Client: A tryptophan sits amid the helical site on my target, bacteriohemerythrin, and I have a nanobody designed against it.

The target sequence is: MAELIVWQESYSVGVPELDSQHKGLIDLINRLSREPANSDLMGWIFAELEAYTKDHFATEEALLKRAGYPDLKTHRREHAAFERWLSAVRQTYAVGVASPSMLSESVNAFLRDWLVRHILGSDMAYKEILSPAPAG

The starting nanobody, numbered sequentially along its chain, is: QVQLVESGGGLVQAGGSLRLSCAASGSIRGLKTMGWYRQAPGKQRDFLAVISYGGTTAYADSVKGRFTISRDNAKNTAYLQMNSLKVEDTAVYYCAATPLFNYGELYWGQGTQVTVSS

A model of the two together, with the target as the first chain:
């Protein structure tokens, strides 16, 4: 049984654009969890996830920089570490492995856990500085 | 009811260049991701490149540096510039796309033939 992330309102960071992008990441990670490990679509799905992640991190970091978020450097380091890990996973799939299904299960579990923990922790920490209500 | 139509394929000598286009039509609200695959006879489909709505790209290692993907969001069109073509690049090239508001199945084009002669 594929484990999927289901969007919860507790995941909202109070910024509609970022919430929409987080939902998009959830959908891509769920798509990856459902795809057979030996599918010729794995290259597309990893590449799409990598590109979407870069777009999302760039948007988020730009908003945080404009707002003067004091922990931006730490937040960027978390983003960079994830991007590096994802690039390594994509390369591992590209050169081939003995057990694609075992690799896929490990990768999917990490992705689900990382995204939810990142949203509820690191992203939630910026909610007050980026949230427009109660303005002030 | 989205249709993807590739164009720009043909015969080219090794070392040459081609530019492929993929135009989307039908009832669409936008395409989140567009990209390219190719398939040589008797082989599985080979992933080449994707481009996000925002313009971020990712490439298969086999074509990185030789192929460049771009897109025009106003026209719902993606392009694949292929330089330094090799005989091994001979294949049917397929455009694919993901809808902007739905992360379901990929839409696929019918393909365009690229033949690289030595």
């Amino acid at each position: 049984m594929a484990e999927l992330i289901v969007w919860q309102e507790s995941y909202s960071v109070g910024v509609p654009e970022l919430d929409s992008q987080h939902k998009g990441l959830i959908d891509l990670i769920n798509r990856l969890s459902r795809e057979p490990a030996n599918s010729d679509l794995m290259g597309w799905i990893f590449a799409e996830l990598e590109a979407y992640t870069k777009d999302h991190f760039a948007t988020e970091e730009a908003l945080l920089k404009r707002a003067g978020y004091p922990d931006l450097k730490t937040h960027r380091r978390e983003h960079a570490a994830f991007e590096r890990w994802l690039s390594a996973v994509r390369q591992t799939y590209a050169v081939g492995v003995a057990s694609p299904s075992m690799l896929s299960e490990s990768v999917n579990a990490f992705l689900r856990d990382w995204l939810v923990r990142h949203i509820l922790g690191s992203d939630m920490a910026y909610k007050e500085i980026l949230s427009p209500a109660p303005a002030g | 009811q989205v249709q993807l139509v590739e164009s720009g394929g043909g015969l080219v000598q090794a070392g040459g260049s081609l530019r492929l286009s993929c135009a989307a039509s039908g009832s669409i609200r936008g395409l989140k991701t567009m990209g390219w695959y190719r398939q040589a006879p008797g082989k599985q489909r080979d992933f080449l490149a994707v481009i996000s709505y925002g313009g971020t790209t990712a490439y298969a290692d086999s074509v990185k540096g030789r192929f460049t993907i771009s897109r025009d969001n106003a026209k719902n069109t993606a392009y694949l510039q292929m330089n330094s073509l090799k005989v091994e690049d001979t294949a049917v090239y397929y455009c694919a796309a993901t809808p902007l508001f739905n992360y379901g199945e990929l839409y696929w084009g019918q393909g365009t033939q690229v033949t690289v002669s030595s």

Consultant: That is the target's W44, contacted by the nanobody's T33, Y37, F47, V50, A96 and L106. Nearby, the target's acidic D40, E48 and D55 take hydrogen bonds. All structures and binding effects here are computed, not measured. Each design is compared with the reference, the best so far.

Client: What does T98→S in CDR3 do?

Consultant: Predicted affinity is higher, making this the reference. Serine keeps threonine's hydrogen bond to the target's E48, so the methyl group seems dispensable. Elsewhere, the nanobody's D61 and Y103 lose contact with the target's Q91 and G24, respectively. The contacts don't explain the gain.

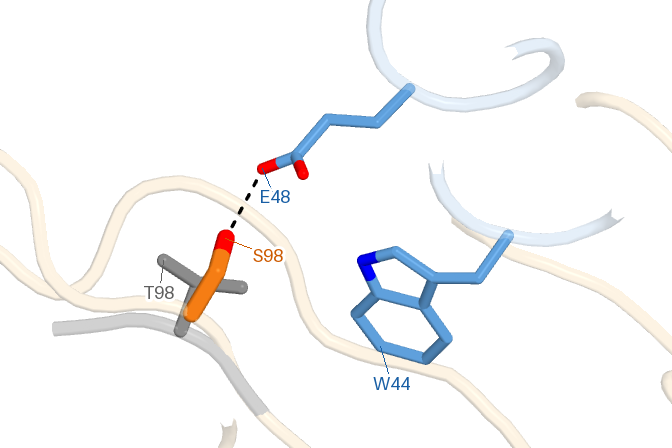
T98→S beside the target's W44 and E48, with the old side chain gray, the new one orange and target residues blue. Dashes in these pictures mark polar contacts in a single prediction; the description keeps to bonds found in a majority of the models.

Client: How about Y59→D in CDR2 with Y103→N in CDR3?

Consultant: This is expected to be a stronger binder, and both substitutions carry forward. Position 59 bonds to the target's R90 through its backbone, which aspartate preserves. Tyrosine 103 only grazed the target's D27 and R31; asparagine grazes D27 and R34. Meanwhile, the nanobody's L100 settles against the target's Y52, and F101 against its K23. CDR3 may sit better, though neither substitution can be credited alone.

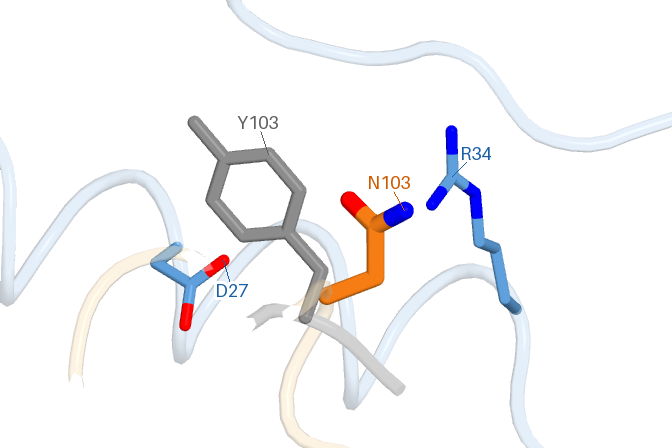
Y103→N with the target's D27 and R34.

Client: And G35→L in CDR1 with L106→Y in CDR3?

Consultant: Predicted binding is much weaker. Glycine 35 lay lightly against the target's W44, whereas leucine meets its L41. Position 106 leaves W44 for the target's R31. The pose shifts, and the nanobody's T33 and Y37 lose their hydrogen bonds to the target's E48 and D40. Added bulk around the tryptophan may displace the binder.

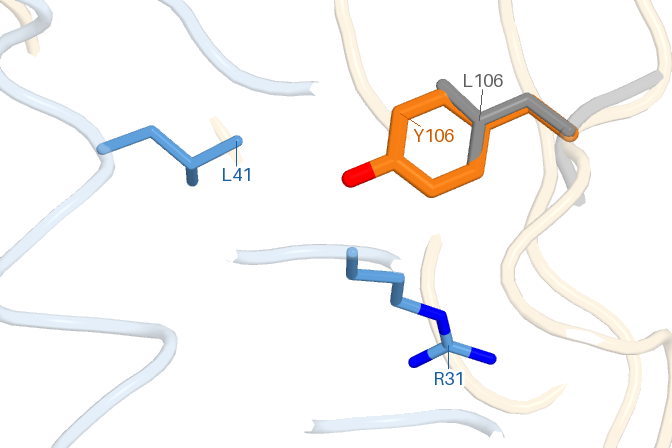
L106→Y with the target's R31 and L41, the old binder laid onto the new pose.

Client: What about V50→Y in CDR2?

Consultant: It is far less likely to bind, by the model. Valine rests on the target's W44 and A47, and tyrosine reaches E48 and A51 as well. But the nanobody's T33 loses its hydrogen bond to E48, and S52 its bond to the target's D55. The ring apparently gains contact at the expense of its neighbours' polar pairings.

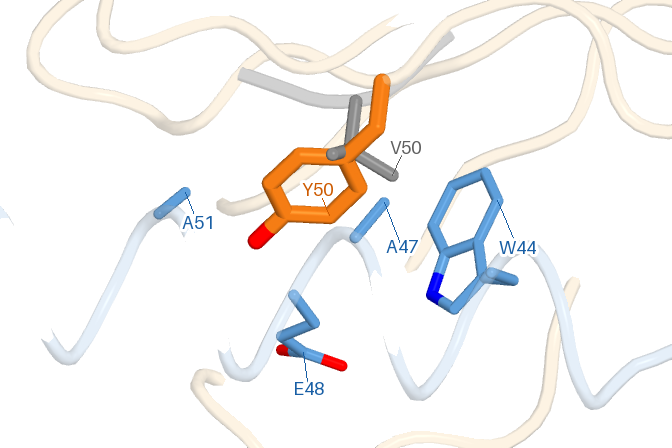
V50→Y among the target's W44, A47, E48 and A51.

Client: Suppose we combine M34→W in CDR1 and S52→H in CDR2.

Consultant: Predicted affinity is much lower. Position 34 hardly meets the target's W44 either way, and histidine retains serine's hydrogen bond to the target's D55. The losses are in CDR3, where L100, F101 and G104 let go of the target's Y52, K23 and R31, respectively. Position 34 usually faces a nanobody's core, so tryptophan might disturb the loops from within, but histidine could also be responsible.

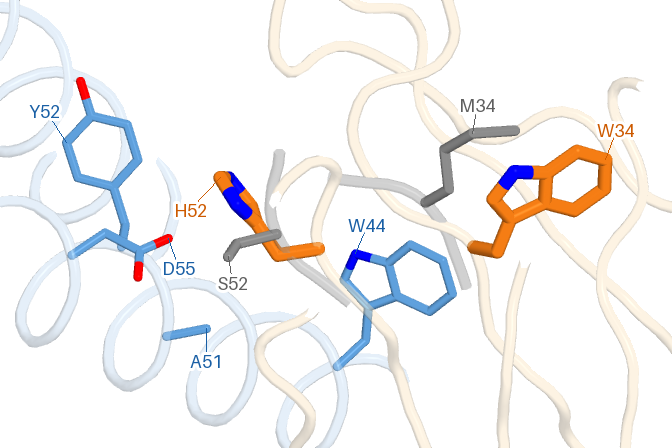
S52→H and M34→W with the target's W44, A51, Y52 and D55.

Client: What happens with T56→L in CDR2 and N103→G?

Consultant: Expect a much weaker binder. Threonine lay against the target's A51 and K54 and hydrogen-bonded to its D55. Leucine touches K54 and D55, without the bond or the A51 contact. Glycine gives up asparagine's faint contacts and may loosen CDR3. Their shares of the loss can't be separated.

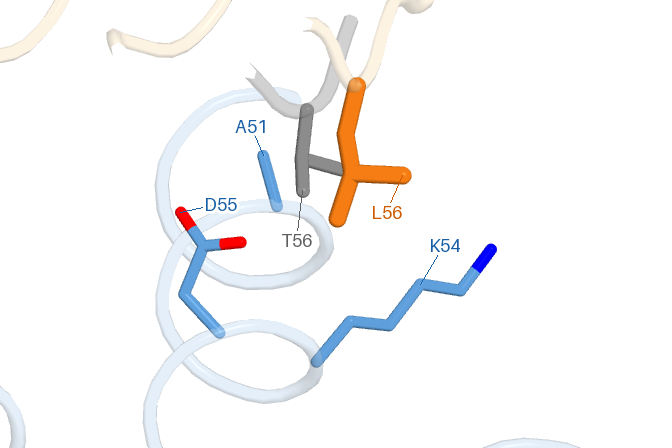
T56→L beside the target's A51, K54 and D55.

Client: And S52→Y with G54→D, both in CDR2?

Consultant: The model makes binding far less likely and cannot place the nanobody reliably. In the reference, serine bonds to the target's D55 and glycine lies close to it. Tyrosine could crowd that spot, and aspartate would bring like charges together, but both explanations are inferences.

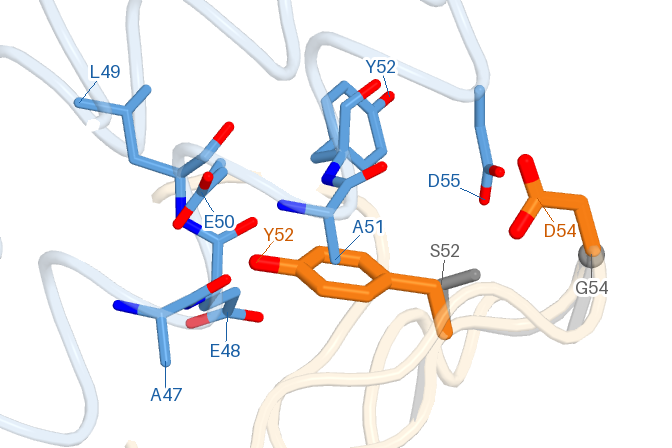
S52→Y and G54→D laid onto the earlier pose, near the target's A47, E48, A51, Y52 and D55.

Client: How does G54→A with T56→E fare?

Consultant: Predicted binding is weaker. Alanine, like glycine, only brushes the target's D55. Glutamate keeps threonine's contacts with the target's A51 and K54, but trades the hydrogen bond to D55 for a negative charge beside it. Repulsion is plausible, although alanine may contribute.

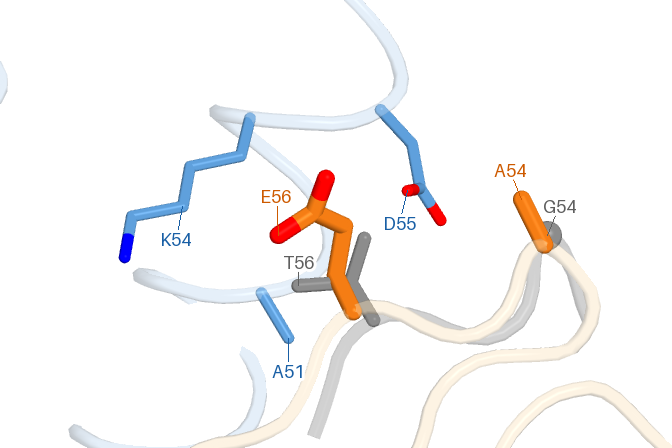
T56→E and G54→A with the target's A51, K54 and D55.

Client: What of G35→P with S52→V?

Consultant: This is expected to be a far weaker binder, with no dependable pose. Valine lacks the hydroxyl that serine offered the target's D55. Proline, replacing the glycine near the target's W44, removes a backbone hydrogen-bond donor and could distort the strand. Either might be enough.

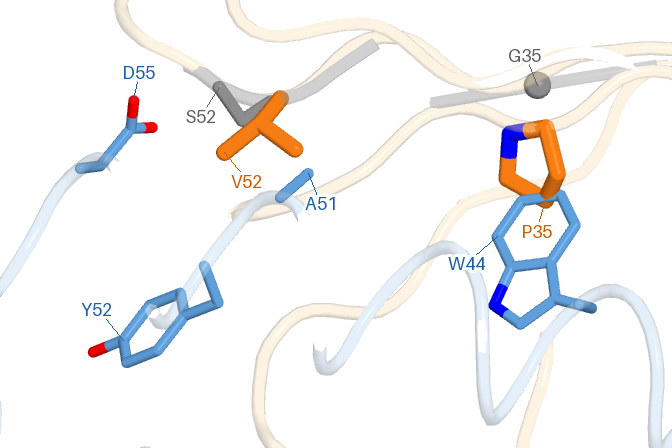
S52→V and G35→P laid onto the earlier pose, with the target's W44, A51, Y52 and D55.

Client: Within CDR3, what do L100→F and G104→E do?

Consultant: Predicted affinity is essentially unchanged, so the reference stays. Glutamate keeps glycine's backbone bond to the target's R31 and adds a salt bridge to its R34. However, phenylalanine finds no lasting contact where leucine met the target's Y52, and the nanobody's F101 leaves the target's K23. Gain and loss may cancel.

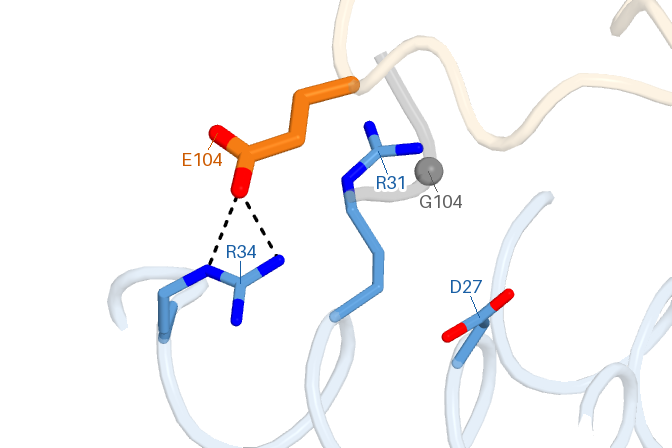
G104→E with the target's D27, R31 and R34.

Client: And V50→N with G104→D?

Consultant: Binding is much less likely, by the model. Asparagine still touches the target's W44 but loses A47, putting a polar group on a nonpolar patch. Aspartate loses glycine's bond to the target's R31 and forms no salt bridge, so negative charge alone doesn't secure the arginines. The nanobody's T56, L100 and F101 also shed contacts.

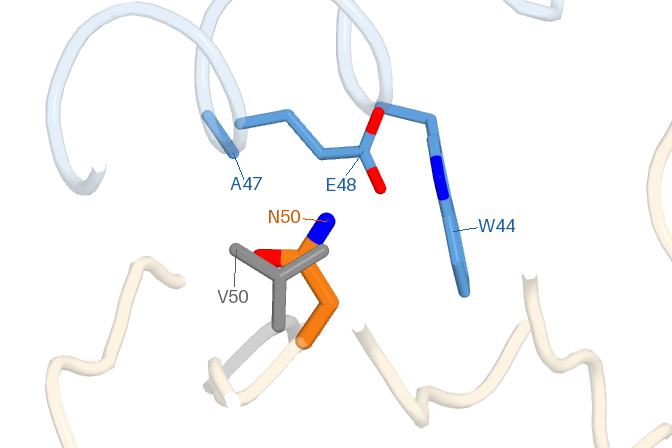
V50→N beside the target's W44, A47 and E48.

Client: What about G54→D with A97→Q in CDR3?

Consultant: Predicted binding is far weaker, and no reliable pose emerges. Glycine just reached the target's D55, and alanine its W44. Aspartate may be repelled and glutamine may not fit. Both designs containing G54→D lose their pose, which is suggestive, but each includes another substitution.

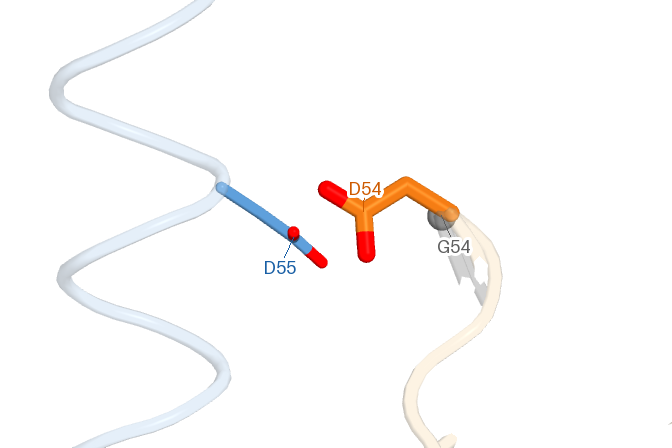
G54→D laid onto the earlier pose, beside the target's D55.

Client: How about T56→I with S98→N?

Consultant: Predicted affinity is higher, and this becomes the reference. Isoleucine gives up threonine's hydrogen bond but lies against the target's A51, K54 and D55. The nanobody's G54 now bonds to D55 through its backbone, and S52 nestles against A51 and D55. Asparagine keeps serine's bond to the target's E48 and presses against that residue instead of W44. Threonine's hydroxyl thus appears replaceable. Unlike leucine, isoleucine branches near the backbone as threonine does, which may help, though neither substitution is isolated.

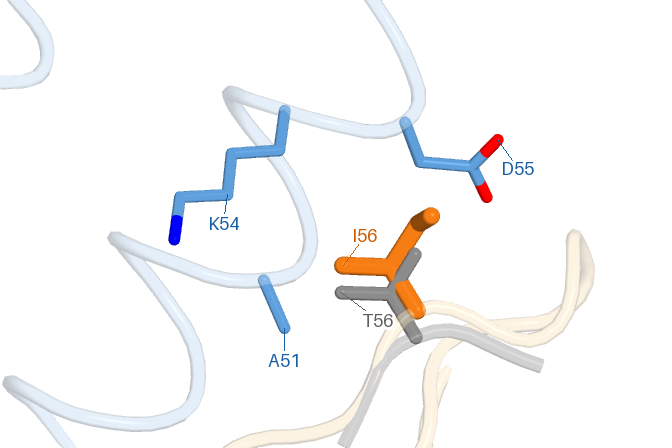
T56→I with the target's A51, K54 and D55.

Client: What does V50→G with N103→L give?

Consultant: It is expected to be a much weaker binder, and its placement is uncertain. Glycine removes the side chain that covered the target's W44 and A47. In this reference, N103 bonds through its backbone to the target's R34. Leucine could in principle do likewise, so its effect is unclear.

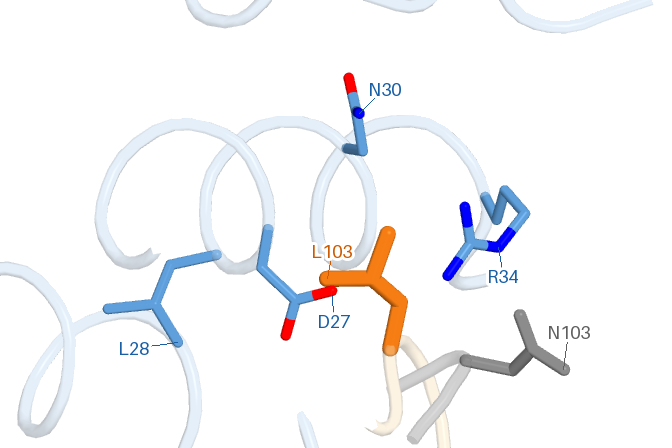
N103→L laid onto the earlier pose, with the target's D27, L28, N30 and R34.

Client: And V50→G alone?

Consultant: Predicted affinity is again far lower, with no trustworthy pose. Removing valine is sufficient, so the previous result says little about N103→L. Glycine probably leaves a gap over the target's W44 and A47. With the tyrosine and asparagine results, this suggests that position 50 needs a compact nonpolar side chain.

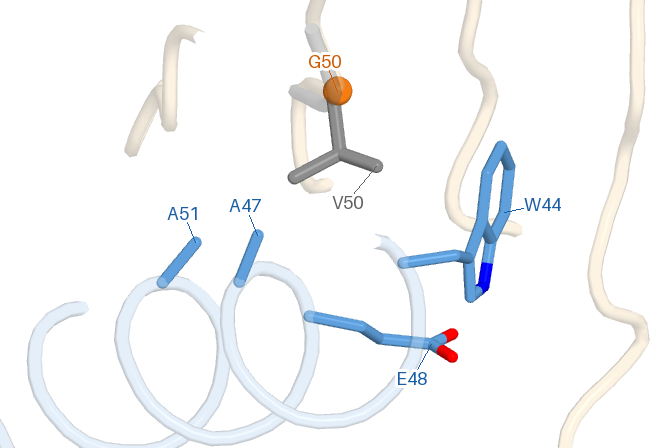
V50→G laid onto the earlier pose, with the target's W44, A47, E48 and A51.

Client: Which design comes out best overall?

Consultant: The one carrying T56→I, Y59→D, T98→N and Y103→N relative to the start. Its predicted binding is much stronger than the starting design's, and its interface is modelled with confidence.

Its sequence is: QVQLVESGGGLVQAGGSLRLSCAASGSIRGLKTMGWYRQAPGKQRDFLAVISYGGITADADSVKGRFTISRDNAKNTAYLQMNSLKVEDTAVYYCAANPLFNNGELYWGQGTQVTVSS

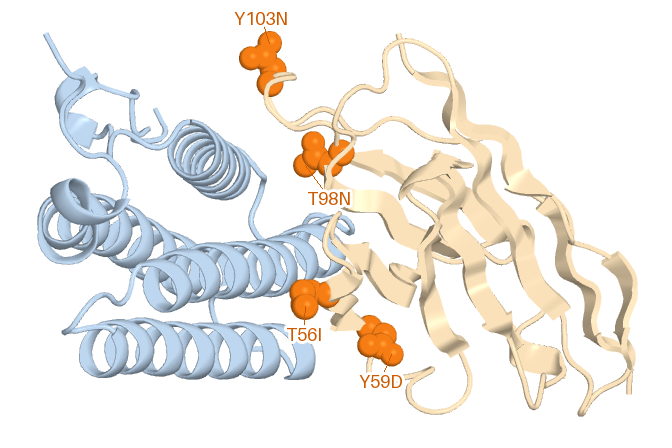
The final complex, with the target pale blue, the binder pale orange and side chains differing from the start as orange spheres.

Client: So what does this target want from a binder?

Consultant: The predictions favor a snug nonpolar cover over the target's L41, W44 and A47, supplied by the nanobody's Y37, F47, V50, A96, L106 and W108. Valine at 50 has the clearest support.

Around that patch, they favor hydrogen-bond donors for the target's acids: T33 and N98 for E48, S52 and the G54 backbone for D55, and Y37 for the D40 backbone, alongside R45's salt bridge to D40. Isoleucine suits position 56. In CDR3, L100 and F101 cover the target's K23, G24, L28 and Y52, while the backbone at 103 and 104 holds its R34 and R31.

They disfavor enlarging or removing the side chain at 50. Less certainly, since these substitutions come in pairs, they argue against acids near the target's D55, replacing the nanobody's G35 or S52, and adding bulk around the target's W44.